# Designing an antibody against an Smr domain-containing protein

The target is an Smr domain-containing protein from Eubacteriales, possibly just one domain of it.

Target sequence: MKVDLHRMRVWEAAMYLNEAVNNAPENIKEIIVIHGYHNGTSLLDMVRKDFINKRVGKKLLGINQGITSLILN

The site is largely helical: W11, A14, M15 and Y16 offer nonpolar surface beside E12, N18 and E19, with loop residues R7, R9 and I52 and helical K49 and D50 around them.

Starting antibody Fv: VH: EVQLVESGGGLVQPGGSLRLSCAASGFTDDSSLSHWVRQAPGKGLEWVAVVSSKAGVANYADSVKGRFTISADTSKNTAYLQMNSLRAEDTAVYYCSRSSDESGFFAGYWGQGTLVTVSS VL: DIQMTQSPSSLSASVGDRVTITCRASQDSNILLAWYQQKPGKAPKLLIYSTDTLQSGVPSRFSGSRSGTDFTLTISSLQPEDFATYYCQQYTFNPSTWTFGQGTKVEIK

A model of the two together, with the target as the first chain:
């Protein structure tokens, strides 16, 4: 399951991601978050550092700075 | 010069519905999030819901999820709270609010509140 | 869920006193915190956001700080207009976990 946050403001992106995670079906174990980093790092920092949701068990921080994987419980 | 004005509060029976409005004026930035926060008589503050009119996305407190719907009309600079399946514990003064900056997640501006009473 | 336990529930103080109010988070996480002041019959007023950033127009006697899971609002020299109820609010990047503390009533001694 992919969620694209490009061109969103940080707080709106957080709300959007929160809804996507909460509404993900139970059989979905991974959400691939596409956030970029070319307009500064605010989306990257929000997703990797600041975003908290009880369904997220861990975050996979790959080499690609524009993508983060959320592993759901 | 910035103003938030709530309306639509009143007395309603359990199981009933009510629609609150929050008209905003004096804001120059349409990226702000609109919130509803409530306060039961003699009790503390409880965040209820938030909407981004620009992104069309909303988040809700667990206590109201599935019963309340927040929305916004950018052409009228107005946010709404549709409250369905009302319960006695929903009795409160309902405040609308907006942030004073682009962060959107804290209440820099507040209306004066509108009272909702849910009683038989 | 992140719970905020606010203490004390009330306190009595004199004009000029240093007052501290604490909110404790149930988890040590990336919490953003705001402080509000509310007088009877009025809407809350924002004092501090992002843990320690003073809102425009708020007197400098108000300050916020964090140590671990403890967030503190300090009034360095209490003034007559500061007798009110104070609330903390956590506002993480998951709004469905937003909570207010239970409030602290600051009364004149």
């Amino acid at each position: 399951m992919k969620v694209d946050l490009h061109r969103m403001r940080v707080w709106e992106a957080a709300m959007y991601l929160n809804e996507a995670v909460n509404n993900a079906p139970e059989n979905i174990k991974e959400i691939i978050v596409i956030h970029g980093y070319h307009n500064g790092t605010s989306l990257l920092d929000m997703v990797r550092k600041d975003f908290i949701n009880k369904r997220v068990g861990k975050k996979l921080l790959g080499i690609n700075q524009g993508i983060t994987s959320l592993i759901l419980n | 010069e910035v103003q938030l004005v709530e309306s639509g509060g009143g007395l309603v029976q359990p199981g009933g519905s009510l629609r609150l409005s929050c008209a905003a004026s004096g804001f120059t930035d349409d990226s702000s999030l609109s919130h509803w926060v409530r306060q039961a008589p003699g009790k503390g503050l409880e965040w209820v819901a938030v909407v981004s009119s620009k992104a069309g996305v909303a988040n809700y407190a667990d206590s109201v999820k599935g019963r309340f719907t927040i929305s916004a009309d950018t052409s009228k600079n107005t946010a709404y709270l549709q409250m369905n399946s009302l319960r006695a514990e929903d009795t409160a003064v309902y405040y609308c609010s907006r942030s004073s900056d682009e962060s959107g997640f804290f209440a820099g501006y507040w209306g004066q509140g509108t009272l909702v009473t849910v009683s038989s | 869920d992140i719970q905020m336990t606010q203490s004390p529930s009330s306190l009595s103080a004199s004009v000029g006193d240093r007052v501290t109010i604490t909110c404790r988070a149930s988890q040590d996480s990336n919490i953003l915190l705001a402080w509000y002041q509310q007088k009877p019959g009025k809407a809350p007023k924002l004092l501090i956001y992002s843990t320690d950033t003073l809102q425009s127009g708020v007197p400098s006697r108000f300050s916020g700080s964090r140590s671990g899971t403890d967030f503190t609002l300090t009034i360095s020299s209490l003034q007559p207009e500061d007798f009110a109820t104070y609330y903390c609010q956590q506002y993480t990047f998951n709004p469905s976990t937003w909570t207010f503390g239970q409030g602290t009533k600051v009364e004149i001694k």

Numbering is sequential along each chain, and residues not marked heavy or light belong to the target. All structures and binding effects here are computed, not measured, and may be mistaken. Each variant is built on and compared with the baseline, the best design so far.

## Heavy V57Y

Problem: What does heavy V57Y do in CDR-H2?

Solution: Predicted affinity falls sharply. Valine packs against target M15 and E19, while the variant has no reliable pose. The larger ring may not fit.

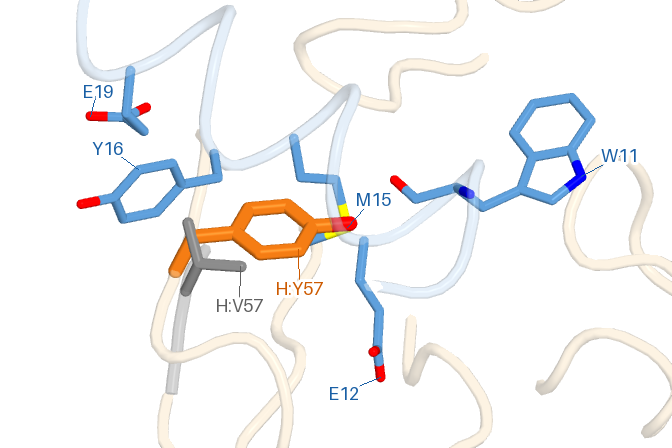
Heavy V57Y on the earlier pose near target M15 and E19, with the old side chain gray, the new orange and target residues blue. Only one of the repeated predictions is pictured each time, with dashes for its possible hydrogen bonds; the text goes by what most predictions agree on, which may be fewer bonds.

## Heavy D29N/F105Q

Problem: How does heavy D29N/F105Q fare?

Solution: It is predicted to be very damaging. Heavy D29 has no steady contact, but heavy F105 lies against target W11 and M15. Losing that ring is the likelier cause, though no dependable pose emerges.

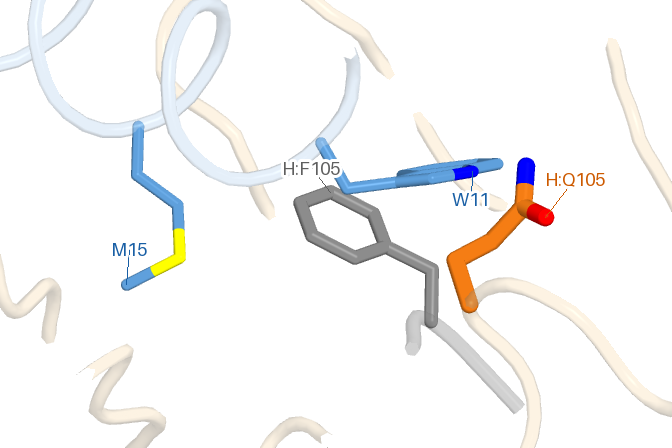
Heavy F105Q on the earlier pose, with target W11 and M15.

## Heavy V50W, light Y91F

Problem: What follows from heavy V50W with light Y91F?

Solution: The pair comes out behind in the prediction. The original residues touch target M15 and W11, respectively. With the new placement uncertain, added bulk and a lost hydroxyl are both suspects.

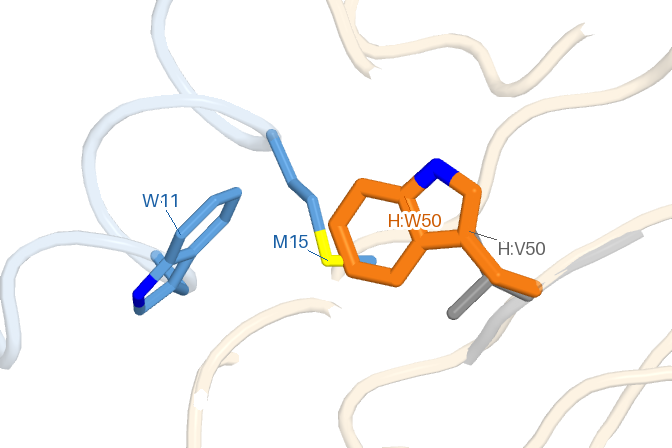
Heavy V50W on the earlier pose, with target W11 and M15.

## Heavy S103G/F105Y, light N94S

Problem: What about heavy S103G/F105Y with light N94S?

Solution: Predicted affinity decreases. Heavy Y105 keeps target W11 but loses M15, and heavy G103 gives up a faint W11 contact. Light S94 lacks asparagine's hydrogen bonds to N18 and the I52 backbone, which a new bond from light S96 to N18 apparently cannot offset.

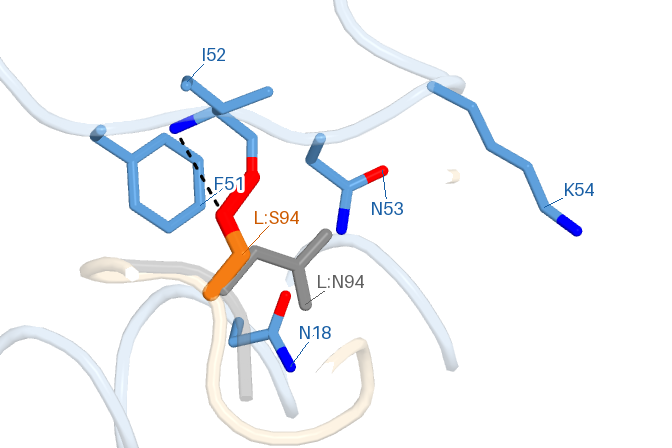
Light N94S with target N18 and I52.

## Heavy F105Y, light N94Q/S96G

Problem: How does heavy F105Y fare with light N94Q/S96G?

Solution: The result is a large predicted loss, without a trustworthy pose. The mutations disturb residues facing target W11, M15, N18 and I52, and their effects cannot be separated.

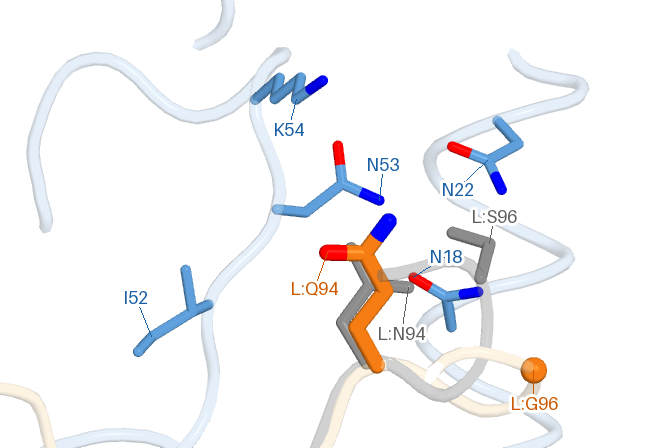
Light N94Q/S96G with target N18 and I52.

## Heavy L33Y

Problem: What does heavy L33Y do in CDR-H1?

Solution: Predicted affinity drops steeply. Leucine rests on target M15, and tyrosine yields no convincing pose, suggesting limited room there.

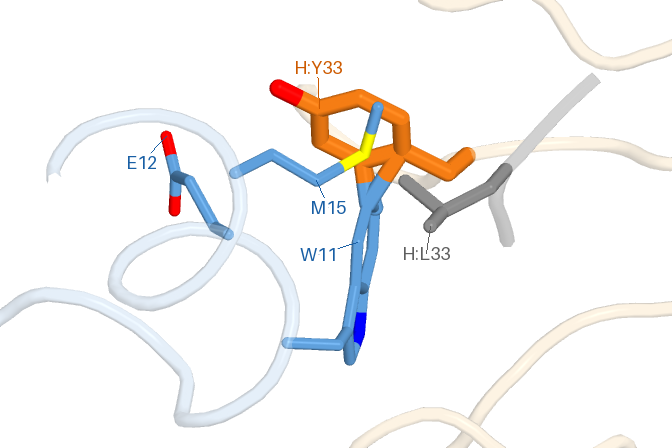
Heavy L33Y with target W11, E12 and M15.

## Light S96Q

Problem: What does light S96Q do in CDR-L3?

Solution: It brings a large predicted gain and becomes the baseline. Serine only grazes target N18. Glutamine, longer and still polar, packs against M15 and N18 and hydrogen-bonds to the A14 backbone. Elsewhere, heavy S31 gains a backbone hydrogen bond to W11 and heavy K54 no longer sits near the like-charged R9, though heavy S52 loses its bond to E12.

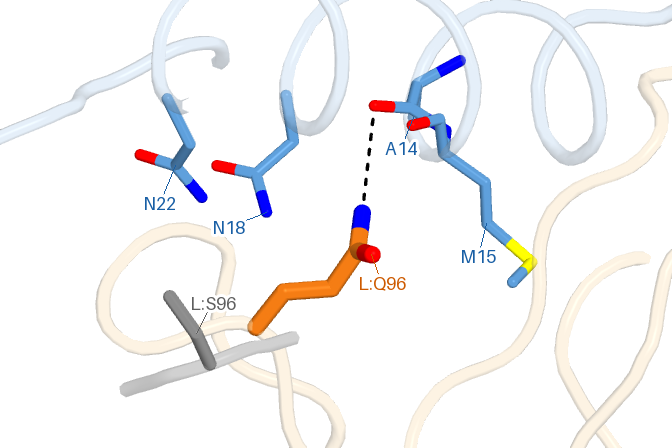
Light S96Q with target A14, M15 and N18.

## Heavy V57L, light N94I

Problem: Where does heavy V57L with light N94I land?

Solution: It comes out far behind in the prediction, with no settled pose. Heavy V57 now touches target M15, Y16 and E19, and light N94 touches I52 and N53. Either replacement may fit poorly.

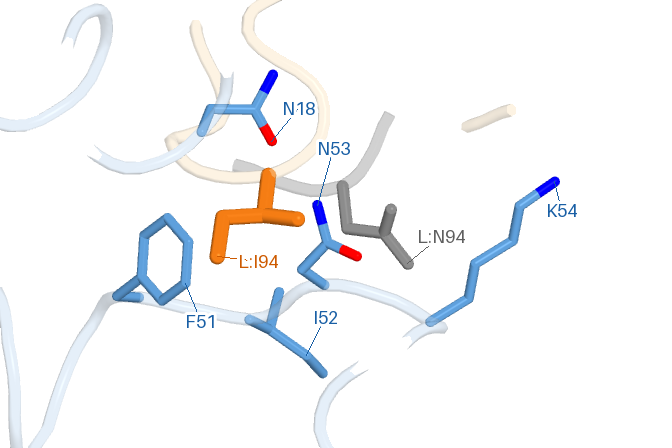
Light N94I on the earlier pose, with target I52 and N53.

## Heavy S52A/K54R, light N94A

Problem: What comes of heavy S52A/K54R with light N94A?

Solution: Predicted affinity rises, and all three are carried forward. Where lysine merely packed on target E12, heavy R54 forms a salt bridge with it and hydrogen-bonds to the R7 backbone. Heavy position 52 remains marginal, and light A94 keeps I52 but loses N53. Arginine's branched, charged tip plausibly helps, but is not tested alone.

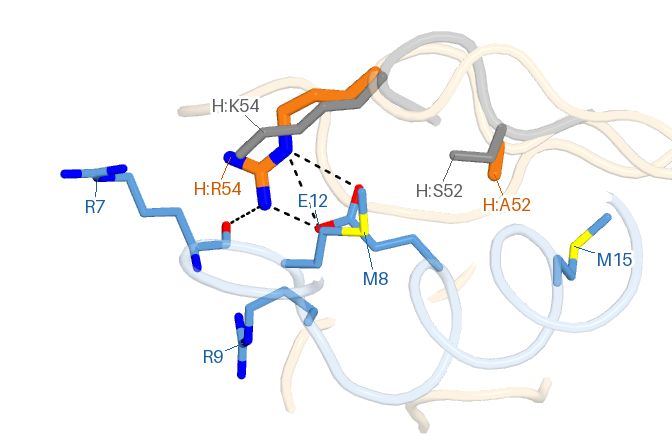
Heavy S52A/K54R with target R7, E12 and M15.

## Heavy R54L, light Q96N

Problem: What happens with heavy R54L and light Q96N?

Solution: Predicted affinity decreases greatly. Leucine loses both the target E12 salt bridge and the R7 bond. The shorter asparagine still contacts M15 and N18 but misses the A14 backbone. Both losses may matter.

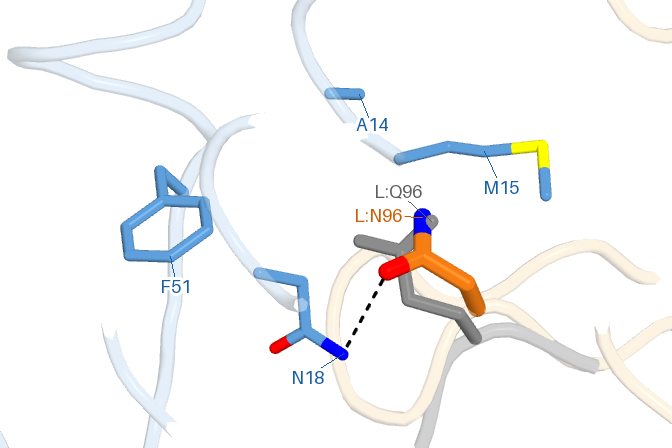
Light Q96N with target A14, M15 and N18.

## Light S29I/L33V/Q96T

Problem: How does light S29I/L33V/Q96T compare?

Solution: A heavy predicted loss follows, and the pose is unresolved. The two CDR-L1 positions have no steady target contact, so suspicion falls on threonine lacking glutamine's reach toward target A14, M15 and N18.

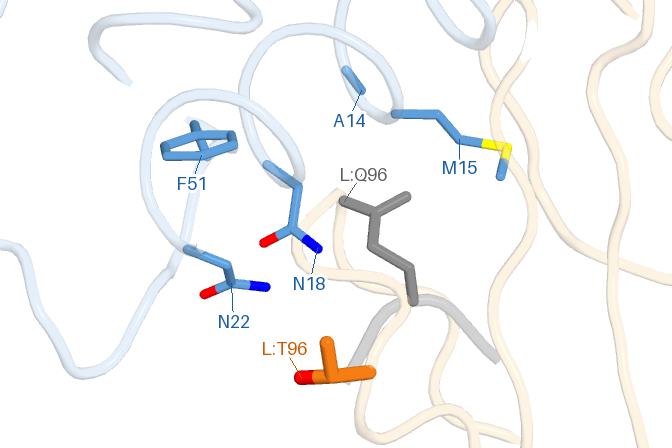
Light Q96T with target A14, M15 and N18.

## Heavy D101E, light Q96V

Problem: What about heavy D101E with light Q96V?

Solution: The pair is predicted to be highly damaging. Heavy D101 makes a salt bridge with target R9. Glutamate keeps the charge with a longer reach, while valine removes light Q96's amide. Lacking a reliable pose, we cannot apportion blame.

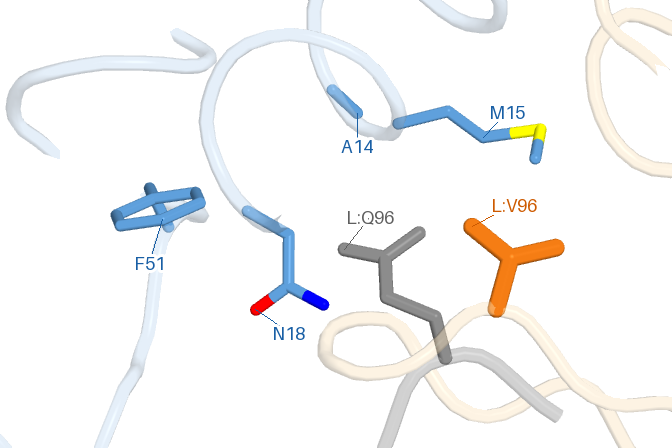
Light Q96V with target A14, M15 and N18.

## Heavy S99L/F105T

Problem: What does heavy S99L/F105T do in CDR-H3?

Solution: Predicted affinity falls a long way. Leucine packs on target W11, which serine only brushed, but threonine loses phenylalanine's contacts with V10, W11 and A14. Hydrogen bonds from heavy S31 and light Q96 also vanish. The leucine seemingly cannot replace the ring.

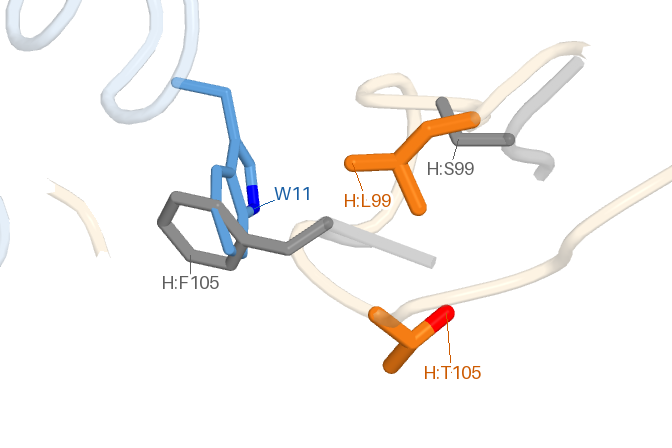
Heavy S99L/F105T with target W11, the old binder laid onto the new pose.

## Light Q96L

Problem: What does light Q96L do alone?

Solution: It finishes far behind in the prediction, with no credible pose. Leucine is similar in size but cannot hydrogen-bond, suggesting that this spot beside target A14 and N18 needs polarity as well as bulk.

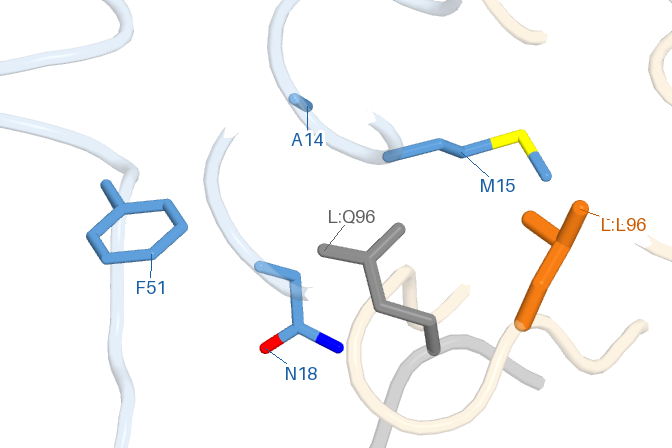
Light Q96L with target A14, M15 and N18.

## Heavy S32D/G104E, light D28E

Problem: How does heavy S32D/G104E with light D28E fare?

Solution: Predicted affinity decreases sharply. Heavy positions 32 and 104 previously just skimmed target W11. Heavy E104 now hydrogen-bonds to the V10 and W11 backbone, but heavy D32 sits near the negative E12, and light E28 makes no steady contact. Repulsion, plus lost bonds from heavy S31 and light N30, may outweigh the additions.

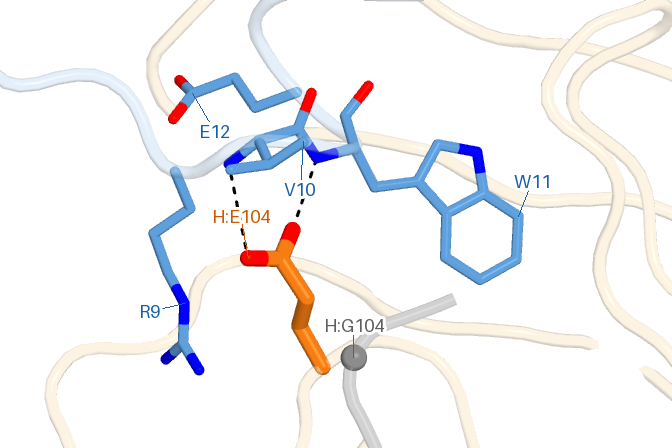
Heavy G104E with target R9, V10, W11 and E12.

## Heavy S99T

Problem: What does heavy S99T do?

Solution: It is predicted to be tolerated, with essentially no change, and the baseline stays. Both small side chains only graze target W11.

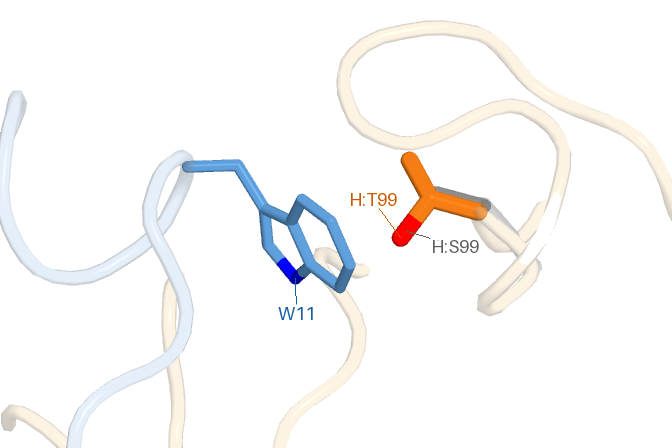
Heavy S99T with target W11.

## Heavy A55V, light P95T

Problem: What follows from heavy A55V with light P95T?

Solution: Predicted affinity increases, and both join the baseline. Alanine touches only target Y16, whereas valine also reaches M8 and E12. Light position 95 has no steady contact either way, though it could reshape its loop: light A94 leaves I52, and light Q96 loses its A14 bond. Valine's wider packing is the likelier benefit.

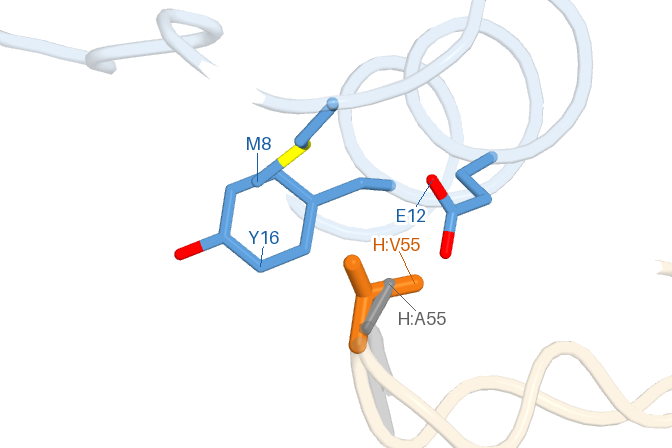
Heavy A55V with target M8, E12 and Y16.

## Heavy V55D

Problem: What does heavy V55D do?

Solution: It produces a large predicted loss and no dependable pose. Aspartate probably spoils the packing on target M8 and Y16 and is repelled by E12.

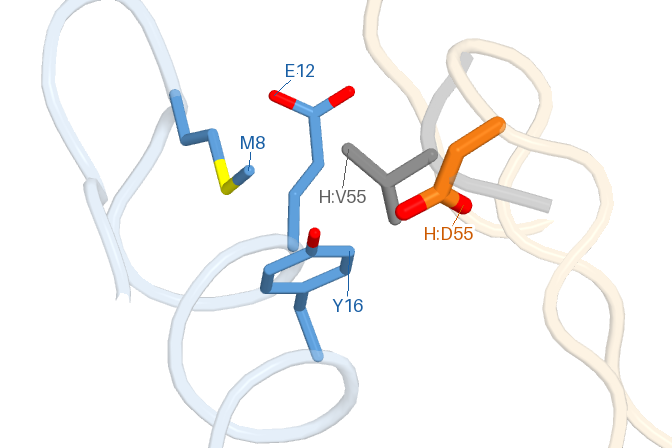
Heavy V55D on the earlier pose, with target M8, E12 and Y16.

## What the target wants

The best design carries heavy S52A/K54R/A55V and light N94A/P95T/S96Q. It comes out far ahead of the start in the prediction, with a confidently modelled interface.

Final sequences: VH: EVQLVESGGGLVQPGGSLRLSCAASGFTDDSSLSHWVRQAPGKGLEWVAVVASRVGVANYADSVKGRFTISADTSKNTAYLQMNSLRAEDTAVYYCSRSSDESGFFAGYWGQGTLVTVSS VL: DIQMTQSPSSLSASVGDRVTITCRASQDSNILLAWYQQKPGKAPKLLIYSTDTLQSGVPSRFSGSRSGTDFTLTISSLQPEDFATYYCQQYTFATQTWTFGQGTKVEIK

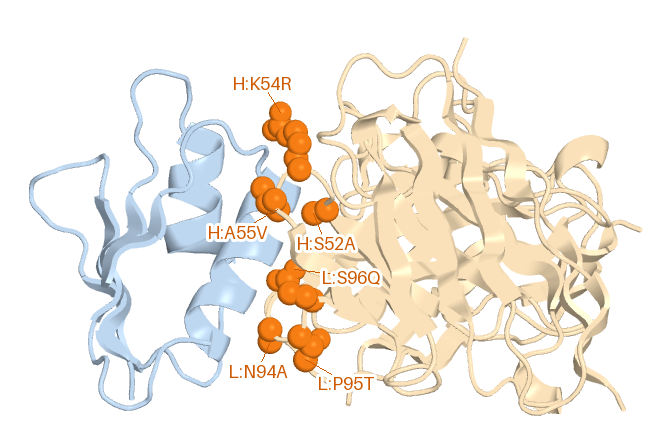
The final complex, with the target pale blue, the binder pale orange and side chains differing from the start as orange spheres.

The predictions favor compact nonpolar side chains around target M15 and Y16, at heavy L33, V50, V55 and V57, and an aromatic ring at heavy F105 against V10, W11 and A14. Complementary charges flank this core, with heavy R54 meeting E12 and heavy D101 meeting R9. Heavy S31 bonds to W11, while light N30 and F93 hold the region around D50.

Light position 96, against M15 and N18, does best with glutamine, the clearest single gain. Its length and polarity both appear useful, although its A14 bond is absent from the final model.

The predictions argue against bulky rings at heavy 33 and 57, acidic residues near target E12, and shorter or purely nonpolar replacements for light Q96. Variants replacing heavy F105 also all fall behind, though always alongside other mutations.